The nanobody covered one flank of a RelE/StbE family type II mRNA interferase toxin from Candidatus Peregrinibacteria: an N-terminal strand and the neighbouring helix, where exposed charges mix with small hydrophobic patches. Every structure and binding effect described here was computed, and none was measured.

Target: MRIRIINTLPKFDKNWDSLSKESQTRAFKTIELFRVNPLHPSLRLHRLHGHLKKYWSISVDLHIRIILRFEGDTAHFFSIGTHALYKKK

Starting nanobody: EVQLVESGGGTVQPGGSLRLSCEVSGTSLRILREGWDRQAPGKQRELVATIDYDGTTFYADSVKGRFAISRDKDKNTVYLEMNNLKPEDTAVYYCDVMTPLGGGNTYEWSWGQGTQVTVSS

In silico complex, binder last:
């Protein structure tokens, strides 16, 4: 499976701007890995539960994750940040 | 429509070198990022190298120090210099480009059909 289009949502953009330069660099590497192979083991791609079950999570590092949704070969990035961010709507 | 044609693949012995080329045509759209990825049979596709619009490069750890990405904007061509090749580098190598789609936050990647690199012991 290969991602052809990535669309970032306003919350993701705001989250991104608040990250350190180091975290942005790691996140960018993560996004490059994701577009090439969403199933790459280091991403730890998994579906969320409950009212968030249409969303997925990938890991940037031990603390930072990206929350996203798939639509065909398009991925919509909703948020990036610590675990606490994706427990909120 | 973006068209990408990879070339320069082949068979070499361990320690050998190859230079891959990718000609980009069929569009006047601004290319924001160019790169190479690869896939060996039975393995996942992996990122190899990228070069941004401003010339900033990135390399996967497995190829850092051995591979070099470069670009000739006048010829719309991206290169991958591969040195000290190892059997683990055997794969189909794909050139890719990222272009903007629409007005802001949407990005599209396009890929070529690939060129085979085989490093046989």

Numbering is sequential along each chain, with no antibody scheme applied, and all mutations were in the nanobody. At the start, N105, Y107 and W109 of CDR3 made backbone hydrogen bonds to target T8, I6 and R4, like an extra strand. Nanobody E108, D96 and R33 formed salt bridges with target R4, R35 and E32, respectively, while CDR2 and the framework also lay against the helix. Each variant was built on the best design so far, the template, and compared with it.

## Position 109

W109->S had a favorable predicted effect on binding and became the template. This CDR3 tryptophan had packed against target I6 and R35. Serine gave up I6 but kept the backbone bond to target R4, packed against both arginines and hydrogen-bonded to R35. A small hydroxyl probably suited this polar spot better than a bulky ring.

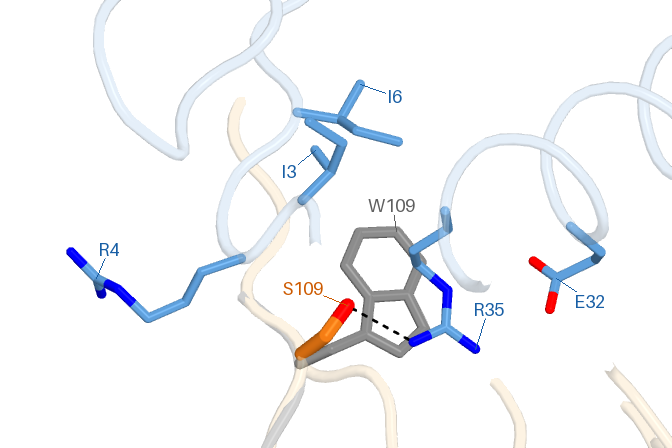
W109->S near target R4, I6 and R35, with the old side chain gray, the new one orange and target residues blue. These views use one predicted model apiece and draw its polar contacts as dashes; the text goes by what most predictions agree on, which may be fewer bonds.

## Positions 100 and 109

For P100->G with S109->W, we'd expect much weaker binding than the template's. No reliable pose emerged. CDR3 P100 had no steady target contact, and the reversion removed the serine hydroxyl that bonded to target R35. Since the starting design had docked with tryptophan, a loop loosened by glycine may have contributed.

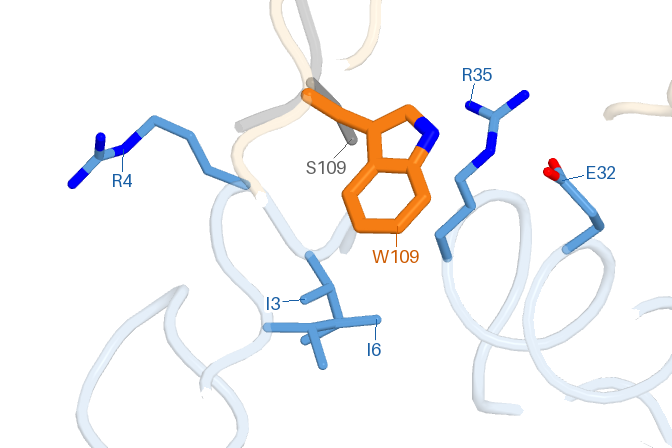
S109->W near target R4, I6 and R35.

## Positions 33 and 101

Think of R33->L with L101->R as a predicted upgrade, and both were carried forward. In CDR1, arginine had bridged to target E32 but sat close to the like charge of target R35. Leucine removed both interactions and packed on target F28 and E32. Nanobody M98 also reached F28, and T50 gained a hydrogen bond to E32. In CDR3, R101 kept the contact with target I5, though near positively charged target R4. Better packing on the helix is a plausible explanation, but neither mutation was isolated.

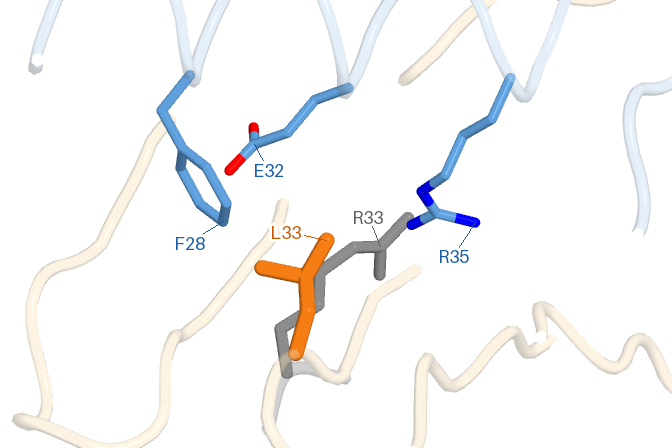
R33->L beside target F28, E32 and R35.

## Position 56

Computed against the template, T56->N came out positive for binding and was kept. Neither residue at this CDR2 position touched the target steadily, so the contacts do not explain the gain.

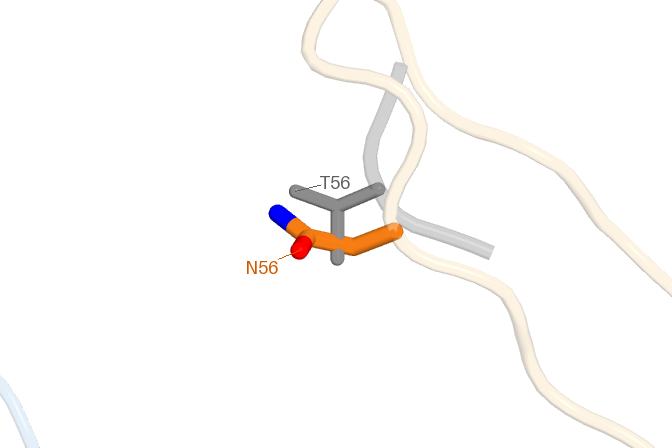
T56->N, with no target residue close enough to draw.

## Position 108

The predicted effect of E108->D was strongly unfavorable. The CDR3 glutamate had formed a salt bridge with target R4 and packed on target I5, whereas aspartate only grazed them. It had the same charge but, one methylene shorter, apparently lacked the reach. New contacts elsewhere, including a salt bridge from nanobody D54 to target K21, did not compensate.

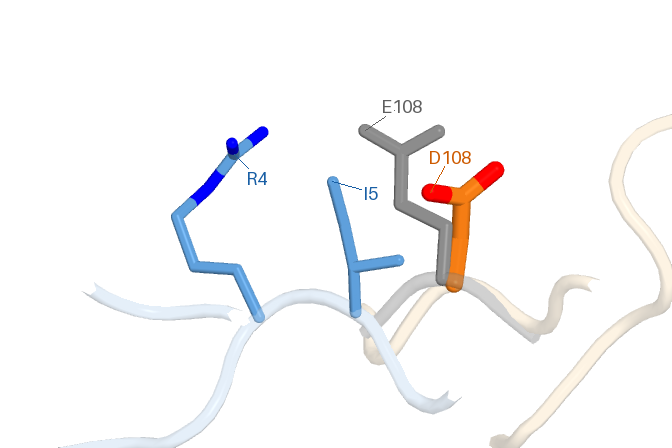
E108->D beside target R4 and I5.

## Positions 58 and 107

With F58->W and Y107->E, we'd expect binding to fall far below the template's. The complex could not be placed with confidence. F58 in CDR2 had rested on target K29, and Y107 in CDR3 had paired its backbone with target I6. Extra bulk at the helix or a charge in the paired strand could have been responsible.

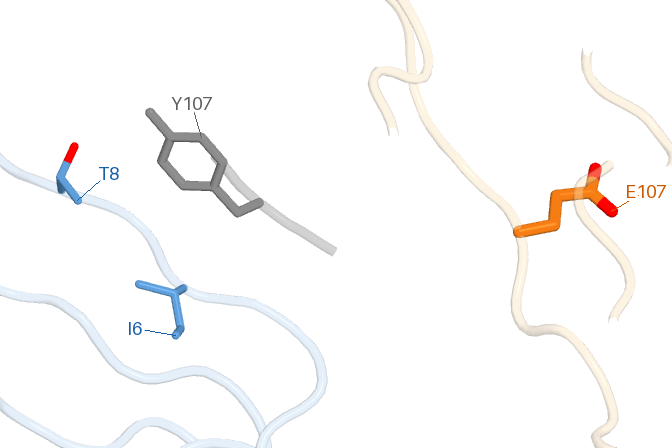
Y107->E near target I6 and T8, with the variant laid onto the earlier design's pose.

## Positions 58 and 109

F58->R with S109->V is best thought of as neutral for predicted binding, and the template stayed. Arginine still packed on target K29 and added a salt bridge to target E32. Valine kept the backbone bond to target R4 and packed on R4 and R35, but could not hydrogen-bond to R35. A gain may have offset a loss, or both changes may have mattered little.

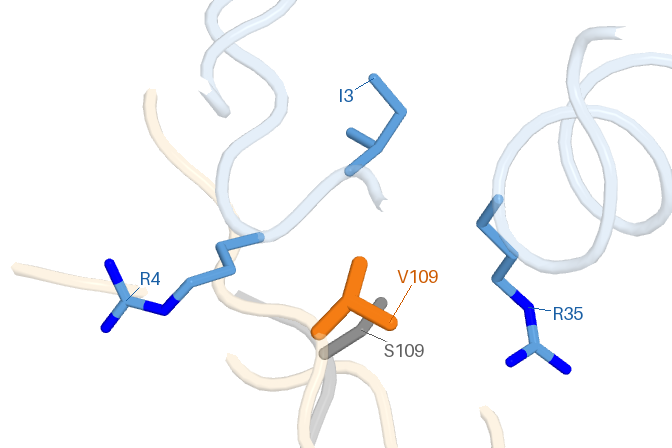
S109->V near target I3, R4 and R35.

## Positions 33 and 52

Relative to the template, L33->Y with D52->E was computed as strongly negative for binding. Tyrosine left target F28, packing on target E32 and R35 and hydrogen-bonding to the latter. In CDR2, glutamate now packed on F28, which aspartate had only brushed. Trading a hydrophobic neighbour of that ring for an acidic one may have been costly, though the two effects cannot be separated.

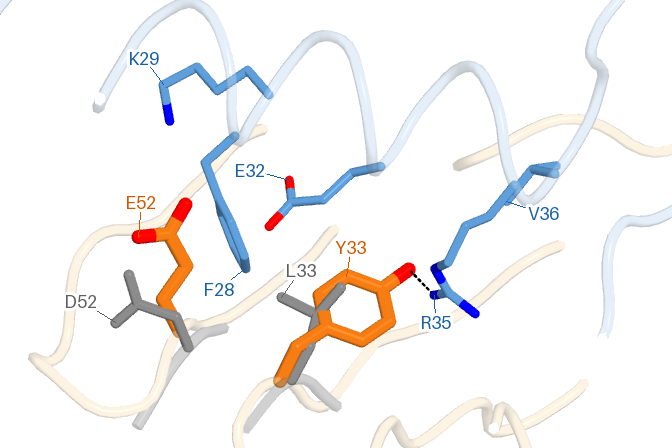
L33->Y and D52->E near target F28, K29, E32, R35 and V36.

## Position 108

E108->K had a strongly unfavorable predicted effect. It gave no dependable pose. Lysine put a positive charge where glutamate had paired with target R4, probably turning attraction into repulsion. Together with the aspartate result, this suggested that both charge and length mattered.

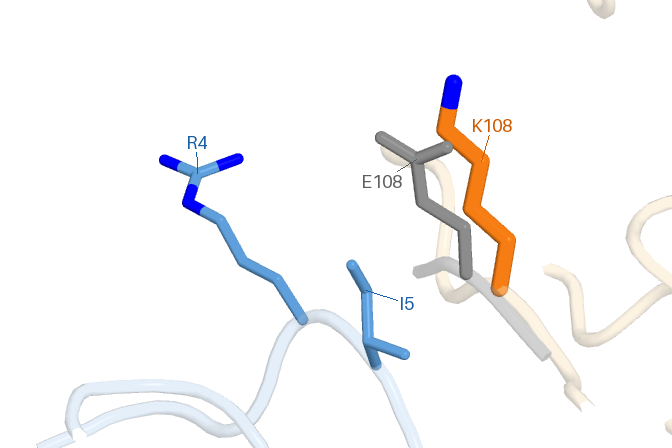
E108->K beside target R4 and I5.

## Position 33

For L33->Q, we'd expect much weaker binding than the template's. Glutamine still packed on target F28 and E32, but nanobody L47 and T50 lost their contacts with E32, including the T50 hydrogen bond. A polar amide was probably a poorer partner for the phenyl ring and may have unsettled its neighbours.

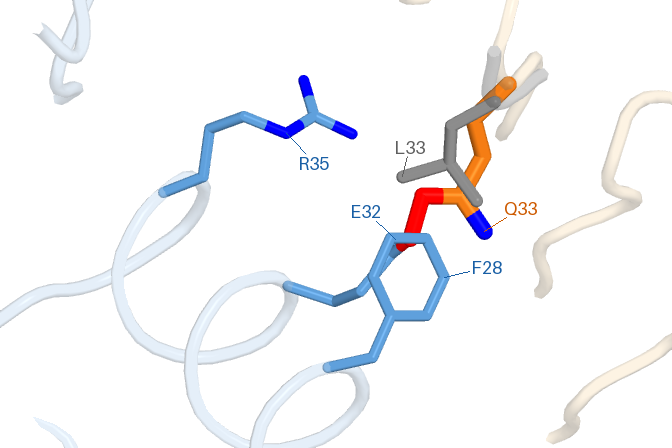
L33->Q beside target F28, E32 and R35.

## Position 58

Think of F58->W on its own as a large predicted downgrade. Tryptophan packed on target K29 as phenylalanine had, but nanobody L47 lost target V36 and T50 lost its hydrogen bond to target E32. The larger ring may have shifted this face off the helix. It could also account for much of the earlier loss alongside Y107->E, leaving that glutamate's own effect unknown.

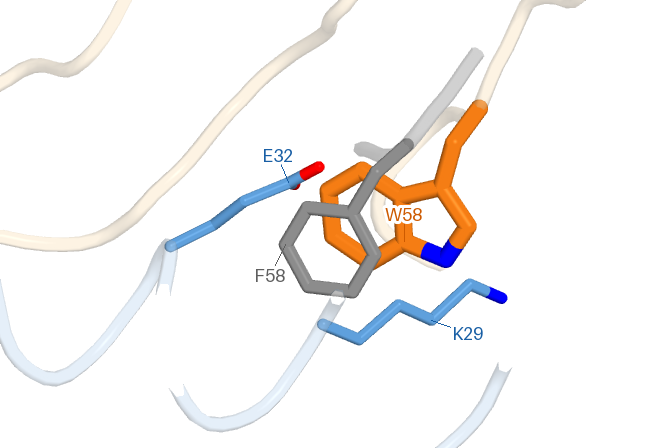
F58->W beside target K29 and E32.

## Positions 96 and 105

D96->N with N105->Y, both in CDR3, was computed as strongly negative against the template. Asparagine reduced the salt bridge with target R35 to a hydrogen bond. Tyrosine kept the backbone bond to target T8 and added packing on target D13. The lost charge pair is the more obvious suspect, but it was not tested alone.

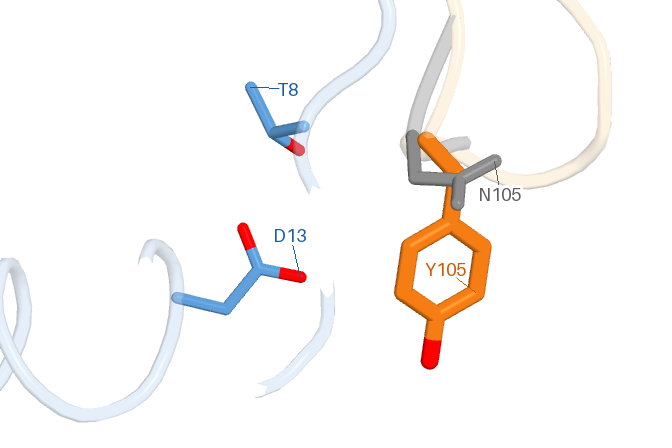
N105->Y near target T8 and D13.

## Position 33

The predicted effect of L33->I was unfavorable, though less so than that of glutamine. Isoleucine kept the contacts with target F28 and E32, but nanobody M98 no longer packed on F28. Shape evidently counted as well as hydrophobicity, perhaps because branching next to the backbone disturbed the packing around the ring.

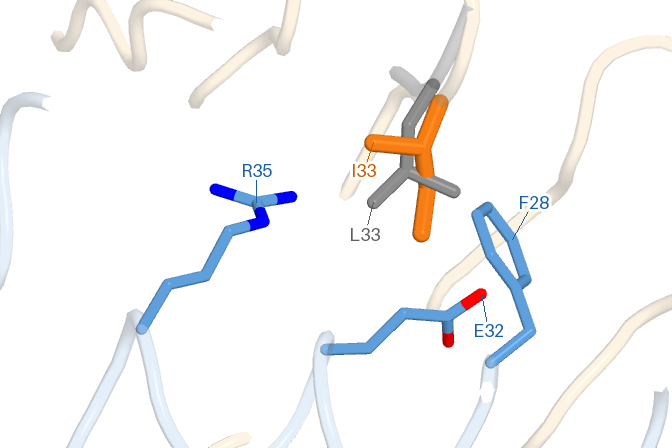
L33->I beside target F28, E32 and R35.

## Positions 52 and 106

For D52->G with T106->Y, we'd expect binding far weaker than the template's. The model settled on no convincing arrangement. D52 had only skimmed target F28, while T106 in CDR3 had hydrogen-bonded to target N7. Glycine may have loosened CDR2, or tyrosine may have been too large for the threonine's place along the strand.

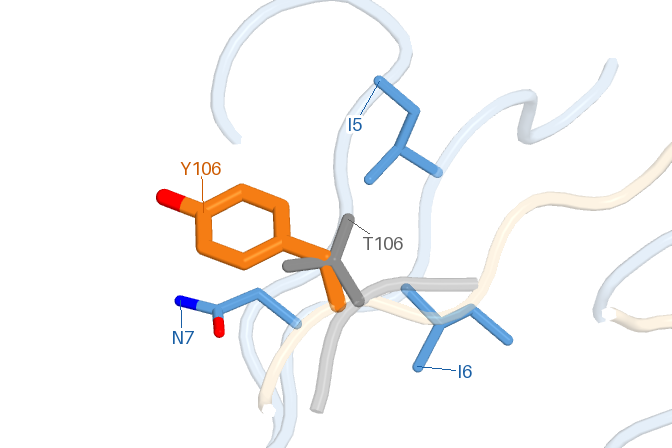
T106->Y near target I5, I6 and N7.

## Position 109

S109->D amounted to a large predicted downgrade. No trustworthy pose was found. Serine had bonded to target R4 through its backbone and also to target R35, so an acid might have seemed a natural fit. However, nanobody D96 already paired with R35 and target E32 lay nearby, so another carboxylate may have met repulsion or been costly to strip of water.

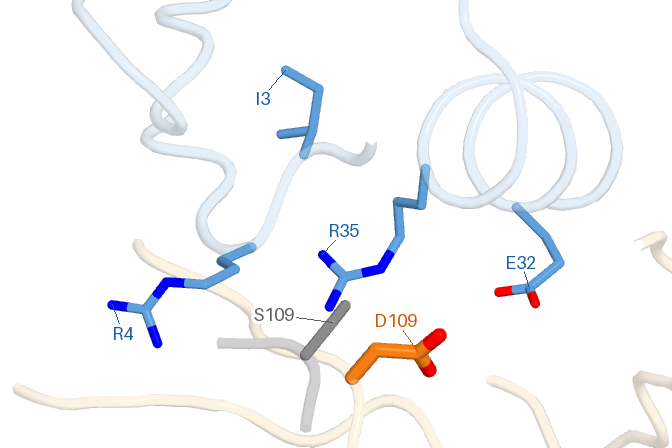
S109->D near target R4, E32 and R35.

## Position 100

Computed against the template, P100->L was positive for binding and was carried forward. Neither side chain contacted the target steadily. Elsewhere in CDR3, Y107 gained packing on target T8, and R101 no longer sat close to target R4. The benefit was probably indirect, with leucine letting the loop settle differently while leaving it less flexible than glycine would.

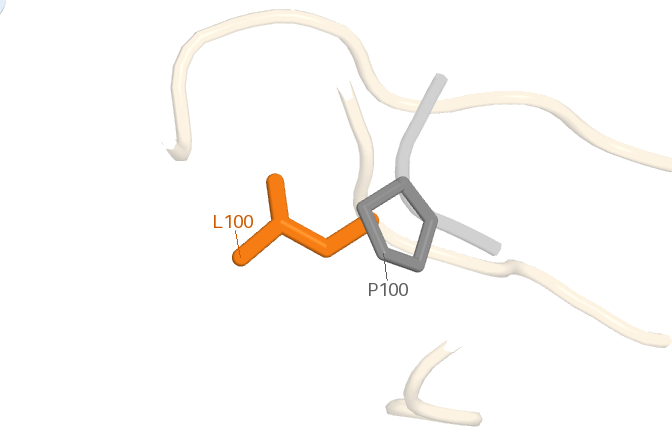
P100->L, with no target residue close enough to draw.

## Position 58

F58->L had a favorable predicted effect and became the template. Leucine kept the packing on target K29 and added target E32. Nanobody D52 now packed on target F28, albeit near the like charge of E32, and S109 packed on target R4. Given the tryptophan result, a slimmer side chain than an aromatic ring seemed to sit better against this part of the helix.

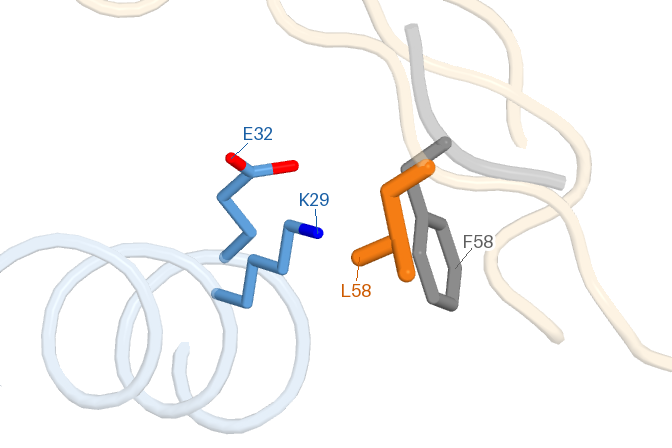
F58->L beside target K29 and E32.

## Positions 107 and 109

With Y107->F and S109->V, we'd expect much weaker binding than the template's. The docking became too uncertain to interpret. Each mutation removed a hydroxyl, one from the tyrosine that packed on target T8 and one from the serine bonded to target R35. Valine had been tolerated alongside R58, but on a different template, so the loss cannot be assigned to phenylalanine alone.

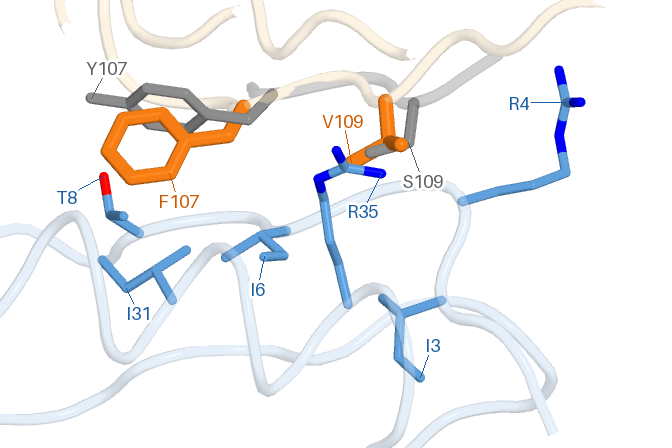
Y107->F and S109->V near target R4, I6, T8 and R35.

## The design and its target

The best design carried R33->L, T56->N, F58->L, P100->L, L101->R and W109->S. It had a confidently modelled interface and was predicted to bind far better than the starting nanobody.

Final nanobody: EVQLVESGGGTVQPGGSLRLSCEVSGTSLRILLEGWDRQAPGKQRELVATIDYDGNTLYADSVKGRFAISRDKDKNTVYLEMNNLKPEDTAVYYCDVMTLRGGGNTYESSWGQGTQVTVSS

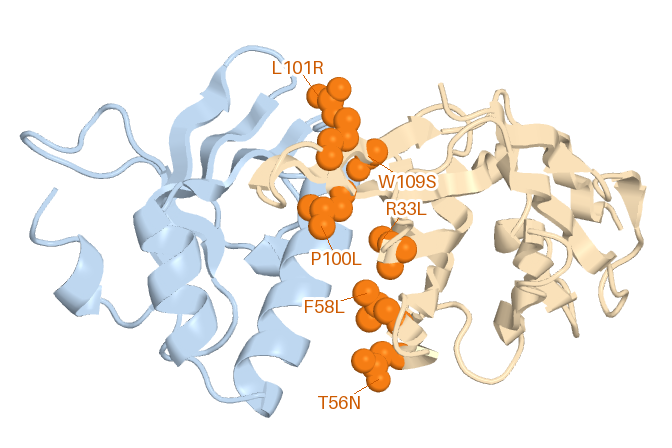
The whole final complex, with the target pale blue, the nanobody pale orange and side chains that differ from the start as orange spheres.

Along the target's strand, the predictions favored keeping the backbone pairing of nanobody positions 105, 107 and 109 with target T8, I6 and R4. They favored glutamate at 108, long enough to reach target R4, and a small, uncharged hydroxyl at 109 for target R35. Nanobody D96 opposite R35, T106 opposite target N7 and Y107 on T8 look worth preserving, although they were only changed in pairs.

On the helix, the predictions favored leucine at nanobody 33, near target F28 and E32, and at 58, against target K29 and E32, with nanobody M98 on F28 and T50 hydrogen-bonded to E32. Away from direct contact, they preferred N56 and L100. They argued against aspartate or lysine at 108, aspartate or tryptophan at 109, glutamine or isoleucine at 33, and tryptophan at 58.